The target is a type II toxin-antitoxin system RelE/ParE family toxin from Bacillota.

Target sequence: MKVLVDQSVFLFLKENKISISKEIKEIISSLKNFPKMYPRIANDDSIRHFFIKNIEFGYMIDEDKIIIADCKFTKSNKTLKIKRYLNKLTNR

Starting nanobody, numbered sequentially along the chain: EVQLVESGGRLVRTGGSLRLSCAASGYTPSTGQAGWFRQAPGKEREVVAAIALFDGSTWYADSVKGRFTISRDNAKNTVYLQMNSLKPEDTAVYYCARGRFFTVDPMEASDVDYWGQGTQVTVSS

Predicted starting complex, target first:
């Protein structure tokens, strides 16, 4: 299964000077084989998350693709912006 | 609005070299992917080379490995394709491409968010 990482994730990492590219690539490899290995966010069956250090990443499974769509610091009150990407993908 | 402008395409002899440039203007993140595709007459557009903008990882089509090199200059927001040992089979319109997603798989046309207008490369016998 193809895994896509949105540019906003890497922009966040660059802006905050966070170096976890090896860890992300390892998780991408795992997700290709086991798309549902990480738990859902609340009651949304299409939206899941995983953590690296103090960063929460949100991802979704869309047909034959996995999209890691957004991330935030774990103690931030920010909401992961995943539903916006679902709408964008259905318009392609 | 992102705009991609290719330059450097021209007529060259077999065994020659060319360097293509792709300058991006407008909002252009230093993340995601950049790549070069080509389309020869009567063929589908195919990926030639790609580079992940966040860490510089590269990918090349088998037909160009060892002859072509993709590189970037983040300060100039420009991506390059150095083409050496050119063959008539390399004759095509070359398109630069930018996508907001990173993937470990070869870049596909469906991953592209922004295309350039293309630059013609012609390799004569």
């Amino acid at each position: 299964m193809k895994v896509l990482v949105d540019q906003s994730v890497f922009l966040f990492l660059k802006e905050n000077k966070i170096s976890i590219s090896k860890e992300i690539k390892e998780i991408i490899s795992s997700l290709k084989n086991f798309p549902k290995m990480y738990p859902r966010i609340a009651n949304d069956d299409s939206i899941r998350h995983f953590f690296i250090k103090n960063i929460e990443f949100g991802y979704m499974i869309d047909e034959d693709k996995i999209i890691i769509a957004d991330c935030k610091f774990t103690k931030s009150n920010k909401t992961l912006k995943i539903k916006r990407y679902l709408n964008k993908l259905t318009n392609r | 609005e992102v705009q991609l402008v290719e330059s450097g395409g021209r007529l060259v002899r077999t065994g020659g070299s060319l360097r293509l440039s792709c300058a991006a203007s407008g909002y252009t993140p230093s993340t995601g992917q950049a790549g070069w595709f080509r389309q020869a007459p009567g063929k589908e557009r195919e990926v030639v080379a790609a580079i992940a903008l966040f860490d510089g990882s590269t990918w090349y089509a088998d037909s160009v490995k060892g002859r072509f090199t993709i590189s970037r200059d983040n300060a100039k927001n420009t991506v390059y394709l150095q083409m050496n040992s050119l063959k008539p089979e390399d004759t095509a319109v070359y398109y630069c491409a930018r996508g907001r997603f990173f993937t470990v798989d070869p870049m596909e046309a469906s991953d592209v968010d922004y295309w350039g207008q293309g630059t013609q490369v012609t390799v004569s016998s």

All structures and binding outcomes here are computed predictions, and none is measured.

The first candidate, Phe54Trp/Asp55Trp, is a poorer predicted binder than the start. In the starting CDR2, Phe54 rests against the target's Phe10 and Ser21, while Asp55 forms a salt bridge with its Lys25. Two tryptophans add bulk and remove that negative charge. Either could matter, but the candidate cannot be placed reliably on the target.

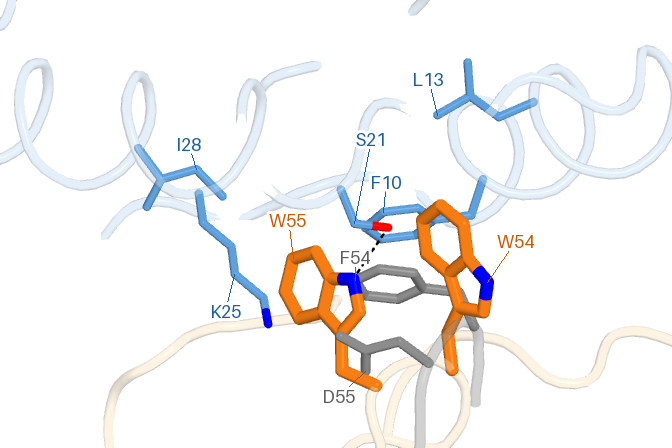
Phe54Trp/Asp55Trp near target Phe10, Leu13, Ser21, Lys25 and Ile28, with old side chains gray, new ones orange and target residues blue. These views use one predicted model apiece and draw its polar contacts as dashes; the discussion ignores those that don't recur across predictions.

With Pro29Leu/Phe54Leu, computed binding goes down. Pro29 in CDR1 only grazes the target's Gln7, and the changed nanobody has no dependable pose. Losing proline's stiffness or the aromatic ring beside target Phe10 might be responsible; this pair cannot tell us which.

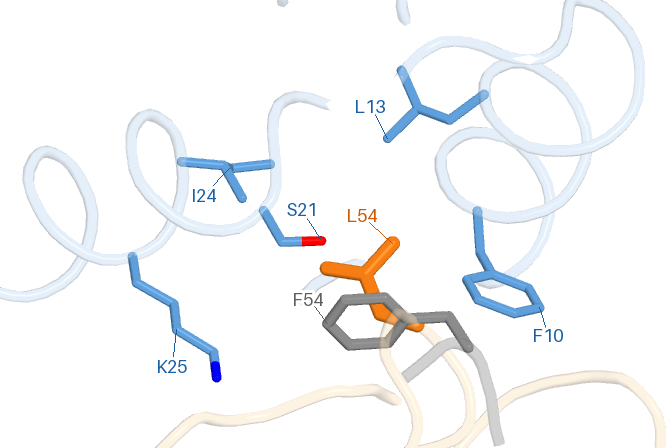
Phe54Leu beside target Phe10, Leu13, Ser21, Ile24 and Lys25.

Ser30Asp/Asp105Tyr also lowers computed binding, so the start remains the running best. CDR1's Ser30 hardly reaches target Lys14, whereas CDR3's Asp105 makes a salt bridge with target Lys32. That lost charge pair is a plausible cause, though two changes and an uncertain pose leave the matter open.

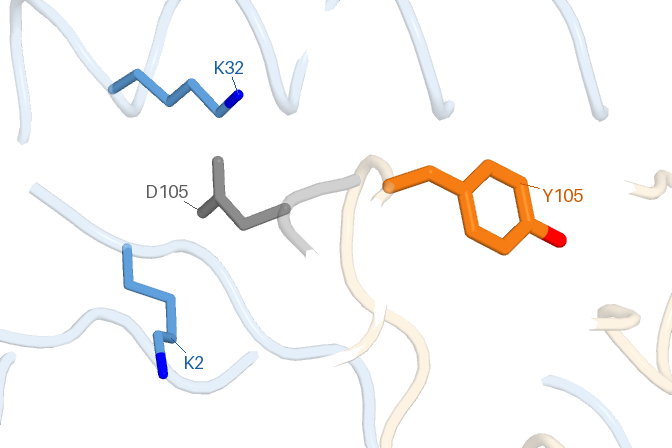
Asp105Tyr with target Lys2 and Lys32.

Next comes Val104Leu, and computed binding goes up. Valine at this CDR3 position touches Ile28 on a target helix. Leucine, one carbon longer, keeps that contact and also reaches the helix's Lys25, although binder Thr31 stops packing against target Gln7. Lysine has a long hydrocarbon stem, so leucine probably covers a nonpolar patch more fully. This becomes the running best.

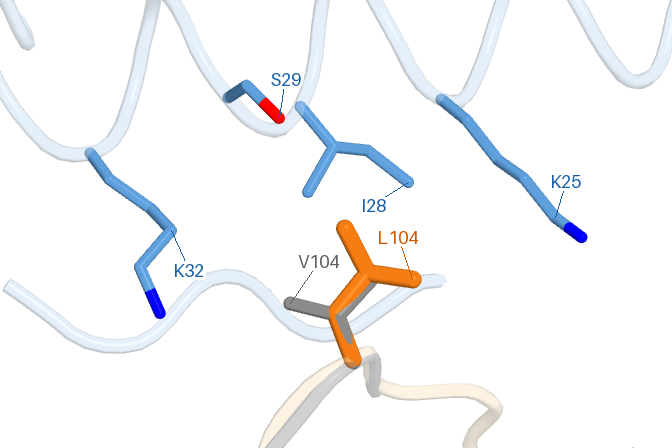
Val104Leu among target Lys25, Ile28, Ser29 and Lys32.

Ser30Asn leaves computed binding about where it is. In the running best, the serine only brushes target Gln7, and asparagine finds no lasting partner. Neither polar side chain seems to contribute much, and serine stays.

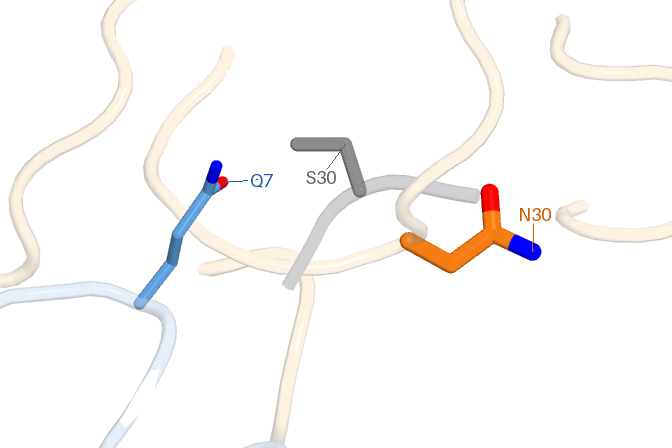
Ser30Asn near target Gln7.

Arg100Leu/Phe101Tyr makes a poorer predicted binder. In CDR3, Arg100 lies against target Gln7, and their backbones share a hydrogen bond. Its neighbour Phe101 is nestled among the target's Leu4, Val5, Asp6, Tyr85 and Leu89. The candidate removes a charge and adds a hydroxyl, but without a trustworthy pose we cannot trace either effect.

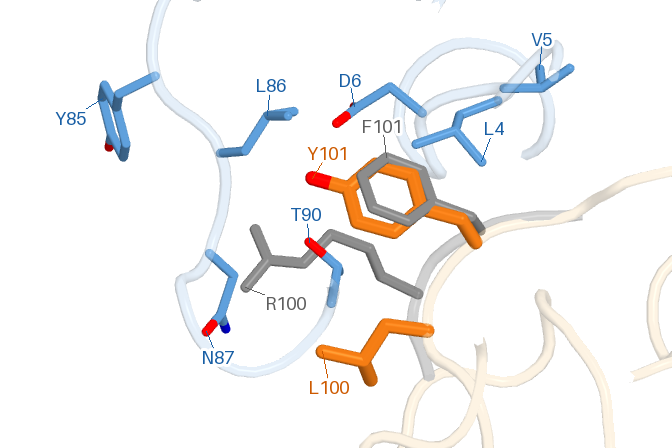
Arg100Leu/Phe101Tyr with target residues including Leu4, Val5, Asp6 and Tyr85.

Now take Phe102Leu: computed binding goes down sharply. Binder Phe102 pairs its backbone with Val5 on a target strand, while its side chain meets that valine and the helical residues Phe10 and Ile28. With leucine, no convincing complex emerges. Being hydrophobic is apparently insufficient here, and the site seems to need a broad, flat ring.

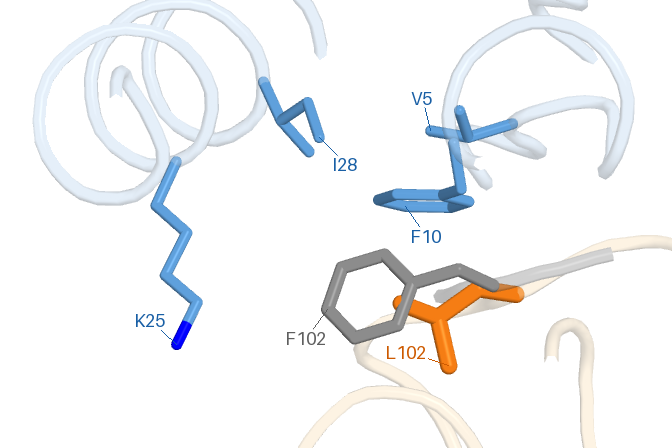
Phe102Leu among target Val5, Phe10, Lys25 and Ile28.

Phe101Ala is a poorer predicted binder as well, and its placement is uncertain. A methyl group cannot span the surface from target Leu4 to Tyr85 and Leu89 as the ring does, so lost packing is the likely explanation.

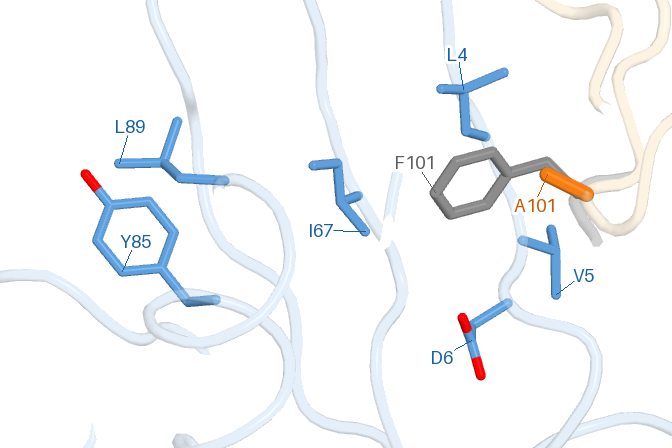
Phe101Ala beside target Leu4, Val5, Asp6, Ile67, Tyr85 and Leu89.

Ser57Tyr/Phe102Tyr gives a better predicted binder, and both changes carry forward. Binder Tyr102 keeps phenylalanine's backbone hydrogen bond and packing partners. In CDR2, position 57 goes from skimming target Lys25 to having no consistent contact. Elsewhere, the backbone of binder Pro106 gains a hydrogen bond to target Lys2, but the contacts of the two tyrosines do not explain the improvement.

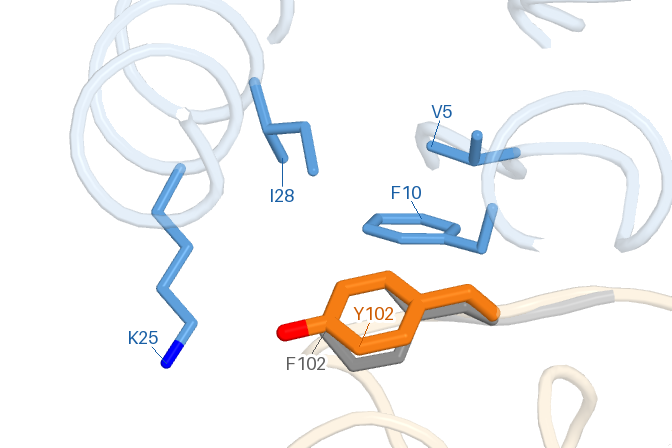
Phe102Tyr with target Val5, Phe10, Lys25 and Ile28.

With Gly32Pro, computed binding is essentially unchanged. This CDR1 proline settles against target Gln7, which glycine scarcely reaches. Meanwhile, binder Thr31 loses its contact with target Phe10, and binder Arg100 comes near the target's likewise positive Lys88. These effects may cancel, and the change is not kept.

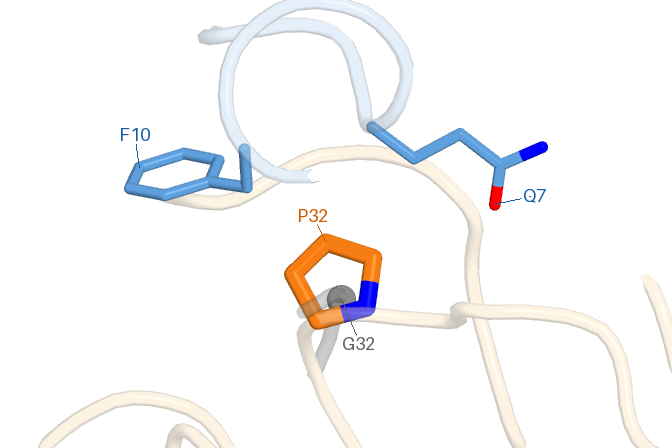
Gly32Pro next to target Gln7 and Phe10.

Asp111Glu sends computed binding up and joins the running best. At this CDR3 position, both acids form salt bridges with the target's Lys2 and Lys65. Glutamate also packs against target Leu4, while binder Glu108 loses some packing with Lys2. The extra methylene plausibly adds nonpolar contact without sacrificing the charge pairing.

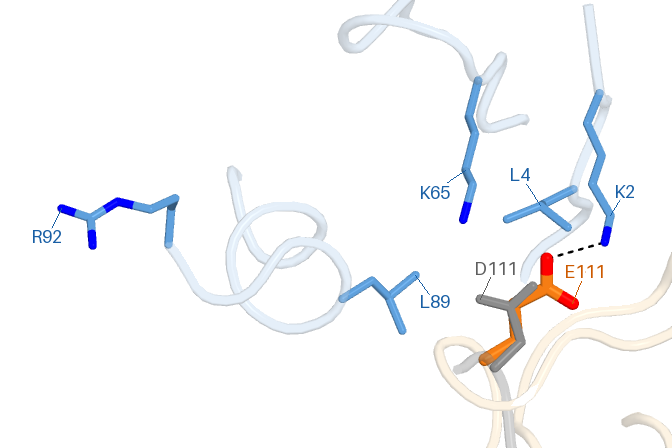
Asp111Glu among target Lys2, Leu4, Lys65, Leu89 and Arg92.

Gly32Pro/Tyr102Phe is a better predicted binder and becomes the running best. Binder Pro32 now meets both Gln7 and Phe10 of the target, and the restored Phe102 adds target Lys25 to its partners. CDR2 engages more too: Phe54 and Asp55 gain contacts with target Ser21, and Tyr57 with target Lys25. In exchange, CDR1 gives up Pro29's packing and Thr31's hydrogen bond. Proline alone makes little difference in the earlier background, so the gain could reflect phenylalanine, the combination, or the setting with Glu111.

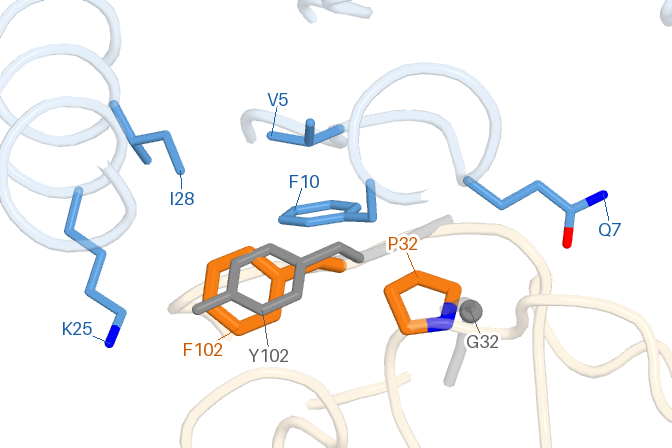
Gly32Pro/Tyr102Phe with target Val5, Gln7, Phe10, Lys25 and Ile28.

For Phe102Trp/Glu108Ser, computed binding goes far down. Tryptophan keeps the old ring's contacts and even reaches target Ile24, though binder Tyr57 loses touch with target Lys25. Serine at CDR3 position 108 gives up a salt bridge with target Lys2. The missing charge, an oversized ring, or both could be at fault; touching more residues is no guarantee of a better prediction.

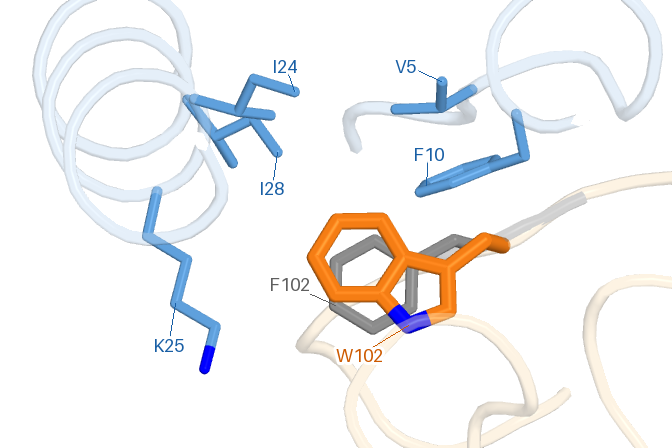
Phe102Trp among target Val5, Phe10, Ile24, Lys25 and Ile28.

Tyr57Trp/Arg100Leu yields a poorer predicted binder. Tryptophan still leans on target Lys25, and leucine preserves both the packing and the backbone hydrogen bond with target Gln7. Removing arginine even takes a positive charge away from the target's Lys88 and Arg92, so the contacts do not account for the decline.

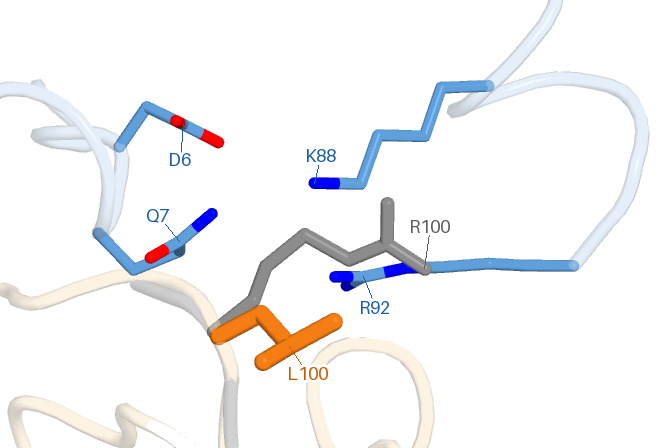
Arg100Leu near target Asp6, Gln7, Lys88 and Arg92.

Tyr57Ser/Phe101Tyr holds computed binding roughly level, and the running best stands. Serine trades packing against target Lys25 for a hydrogen bond to it, and binder Phe54 now touches that lysine. Binder Tyr101 retains the target partners Leu4, Asp6 and Tyr85. Both changes look tolerated, although opposing effects could be hidden.

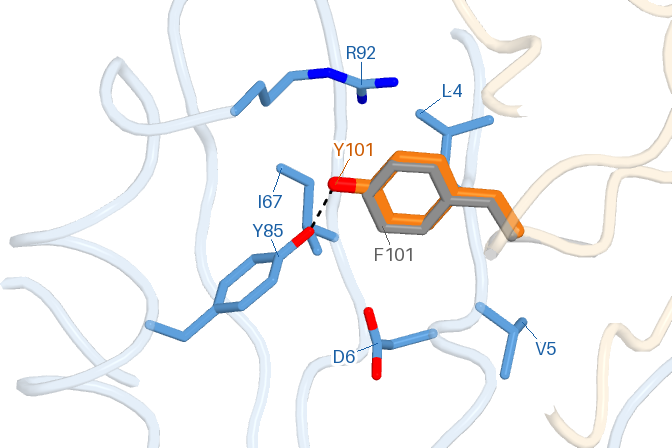
Phe101Tyr beside target Leu4, Val5, Asp6, Ile67, Tyr85 and Arg92.

Asp105Ile is a much poorer predicted binder, with no reliable pose. The aspartate lies against target Lys2 and forms a salt bridge with target Lys32. Isoleucine offers these lysines no countercharge, and because it is the only change, it suggests that the acid matters. That also fits the earlier candidate carrying tyrosine here.

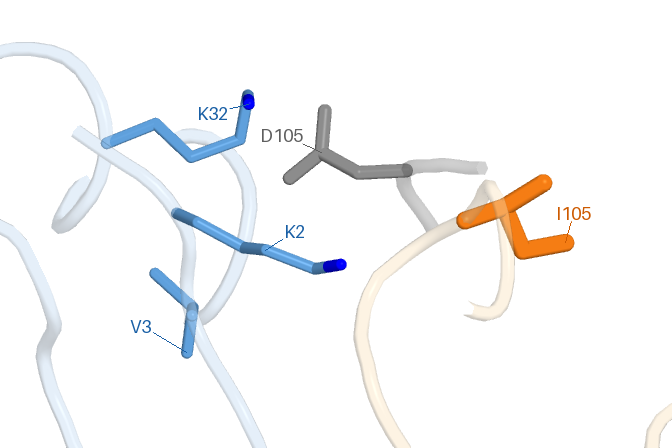
Asp105Ile, laid onto the earlier design's pose, with target Lys2, Val3 and Lys32.

With Tyr57Asp/Thr103Tyr, computed binding goes down steeply. Aspartate gains a salt bridge with target Lys25, but tyrosine in CDR3 loses threonine's hydrogen bond to the backbone of target Val3. Binder Phe102 also loses contact with target Lys25 and Ile28, and binder Asp55 loses its hydrogen bond to target Ser21. The bulky tyrosine may unseat the loop, though the two changes are not tested apart.

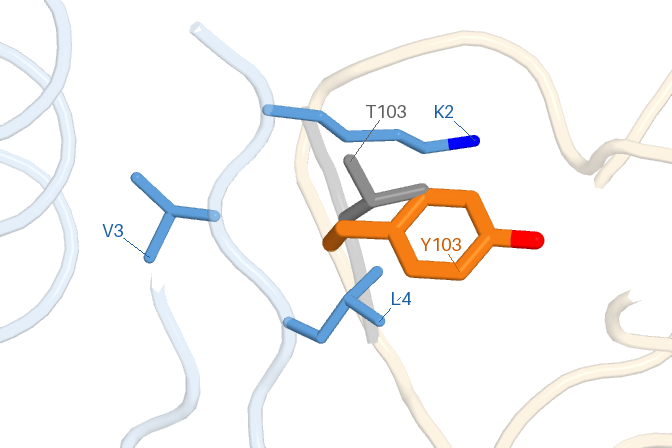
Thr103Tyr against target Lys2, Val3 and Leu4.

The overall best carries Gly32Pro/Ser57Tyr/Val104Leu/Asp111Glu. It is a far better predicted binder than the start, with a confidently modelled interface.

Its sequence is: EVQLVESGGRLVRTGGSLRLSCAASGYTPSTPQAGWFRQAPGKEREVVAAIALFDGYTWYADSVKGRFTISRDNAKNTVYLQMNSLKPEDTAVYYCARGRFFTLDPMEASEVDYWGQGTQVTVSS

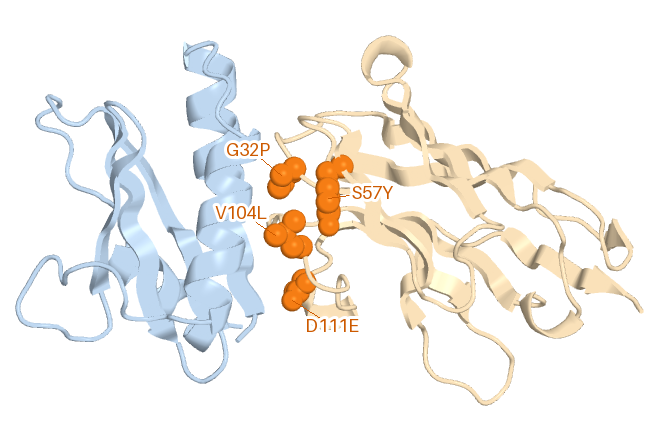
The whole final complex, with the target pale blue, the binder pale orange and side chains that differ from the start as orange spheres.

So what does this target want? The predictions favor a CDR3 that lies along the target's first strand, hydrogen-bonded through the backbones of binder positions 100 and 102 and through Thr103. They favor an aromatic ring at 101, phenylalanine or tyrosine at 102, and leucine at 104 to reach target Lys25 and Ile28. Acidic side chains complete the loop, with Asp105 facing target Lys32, and Glu108 and Glu111 facing target Lys2. Around this core, binder Pro32 and Phe54 cover target Phe10, and binder Asp55 pairs with target Lys25, while binder positions 30 and 57 allow some variation.

The clearest things to avoid in the binder are losing the ring at 101 or 102 and making 105 hydrophobic. On the weaker evidence of paired changes, the predictions also disfavor replacing Phe54, Asp55 or Arg100, removing the charge at 108, and placing tryptophan at 102 or tyrosine at 103.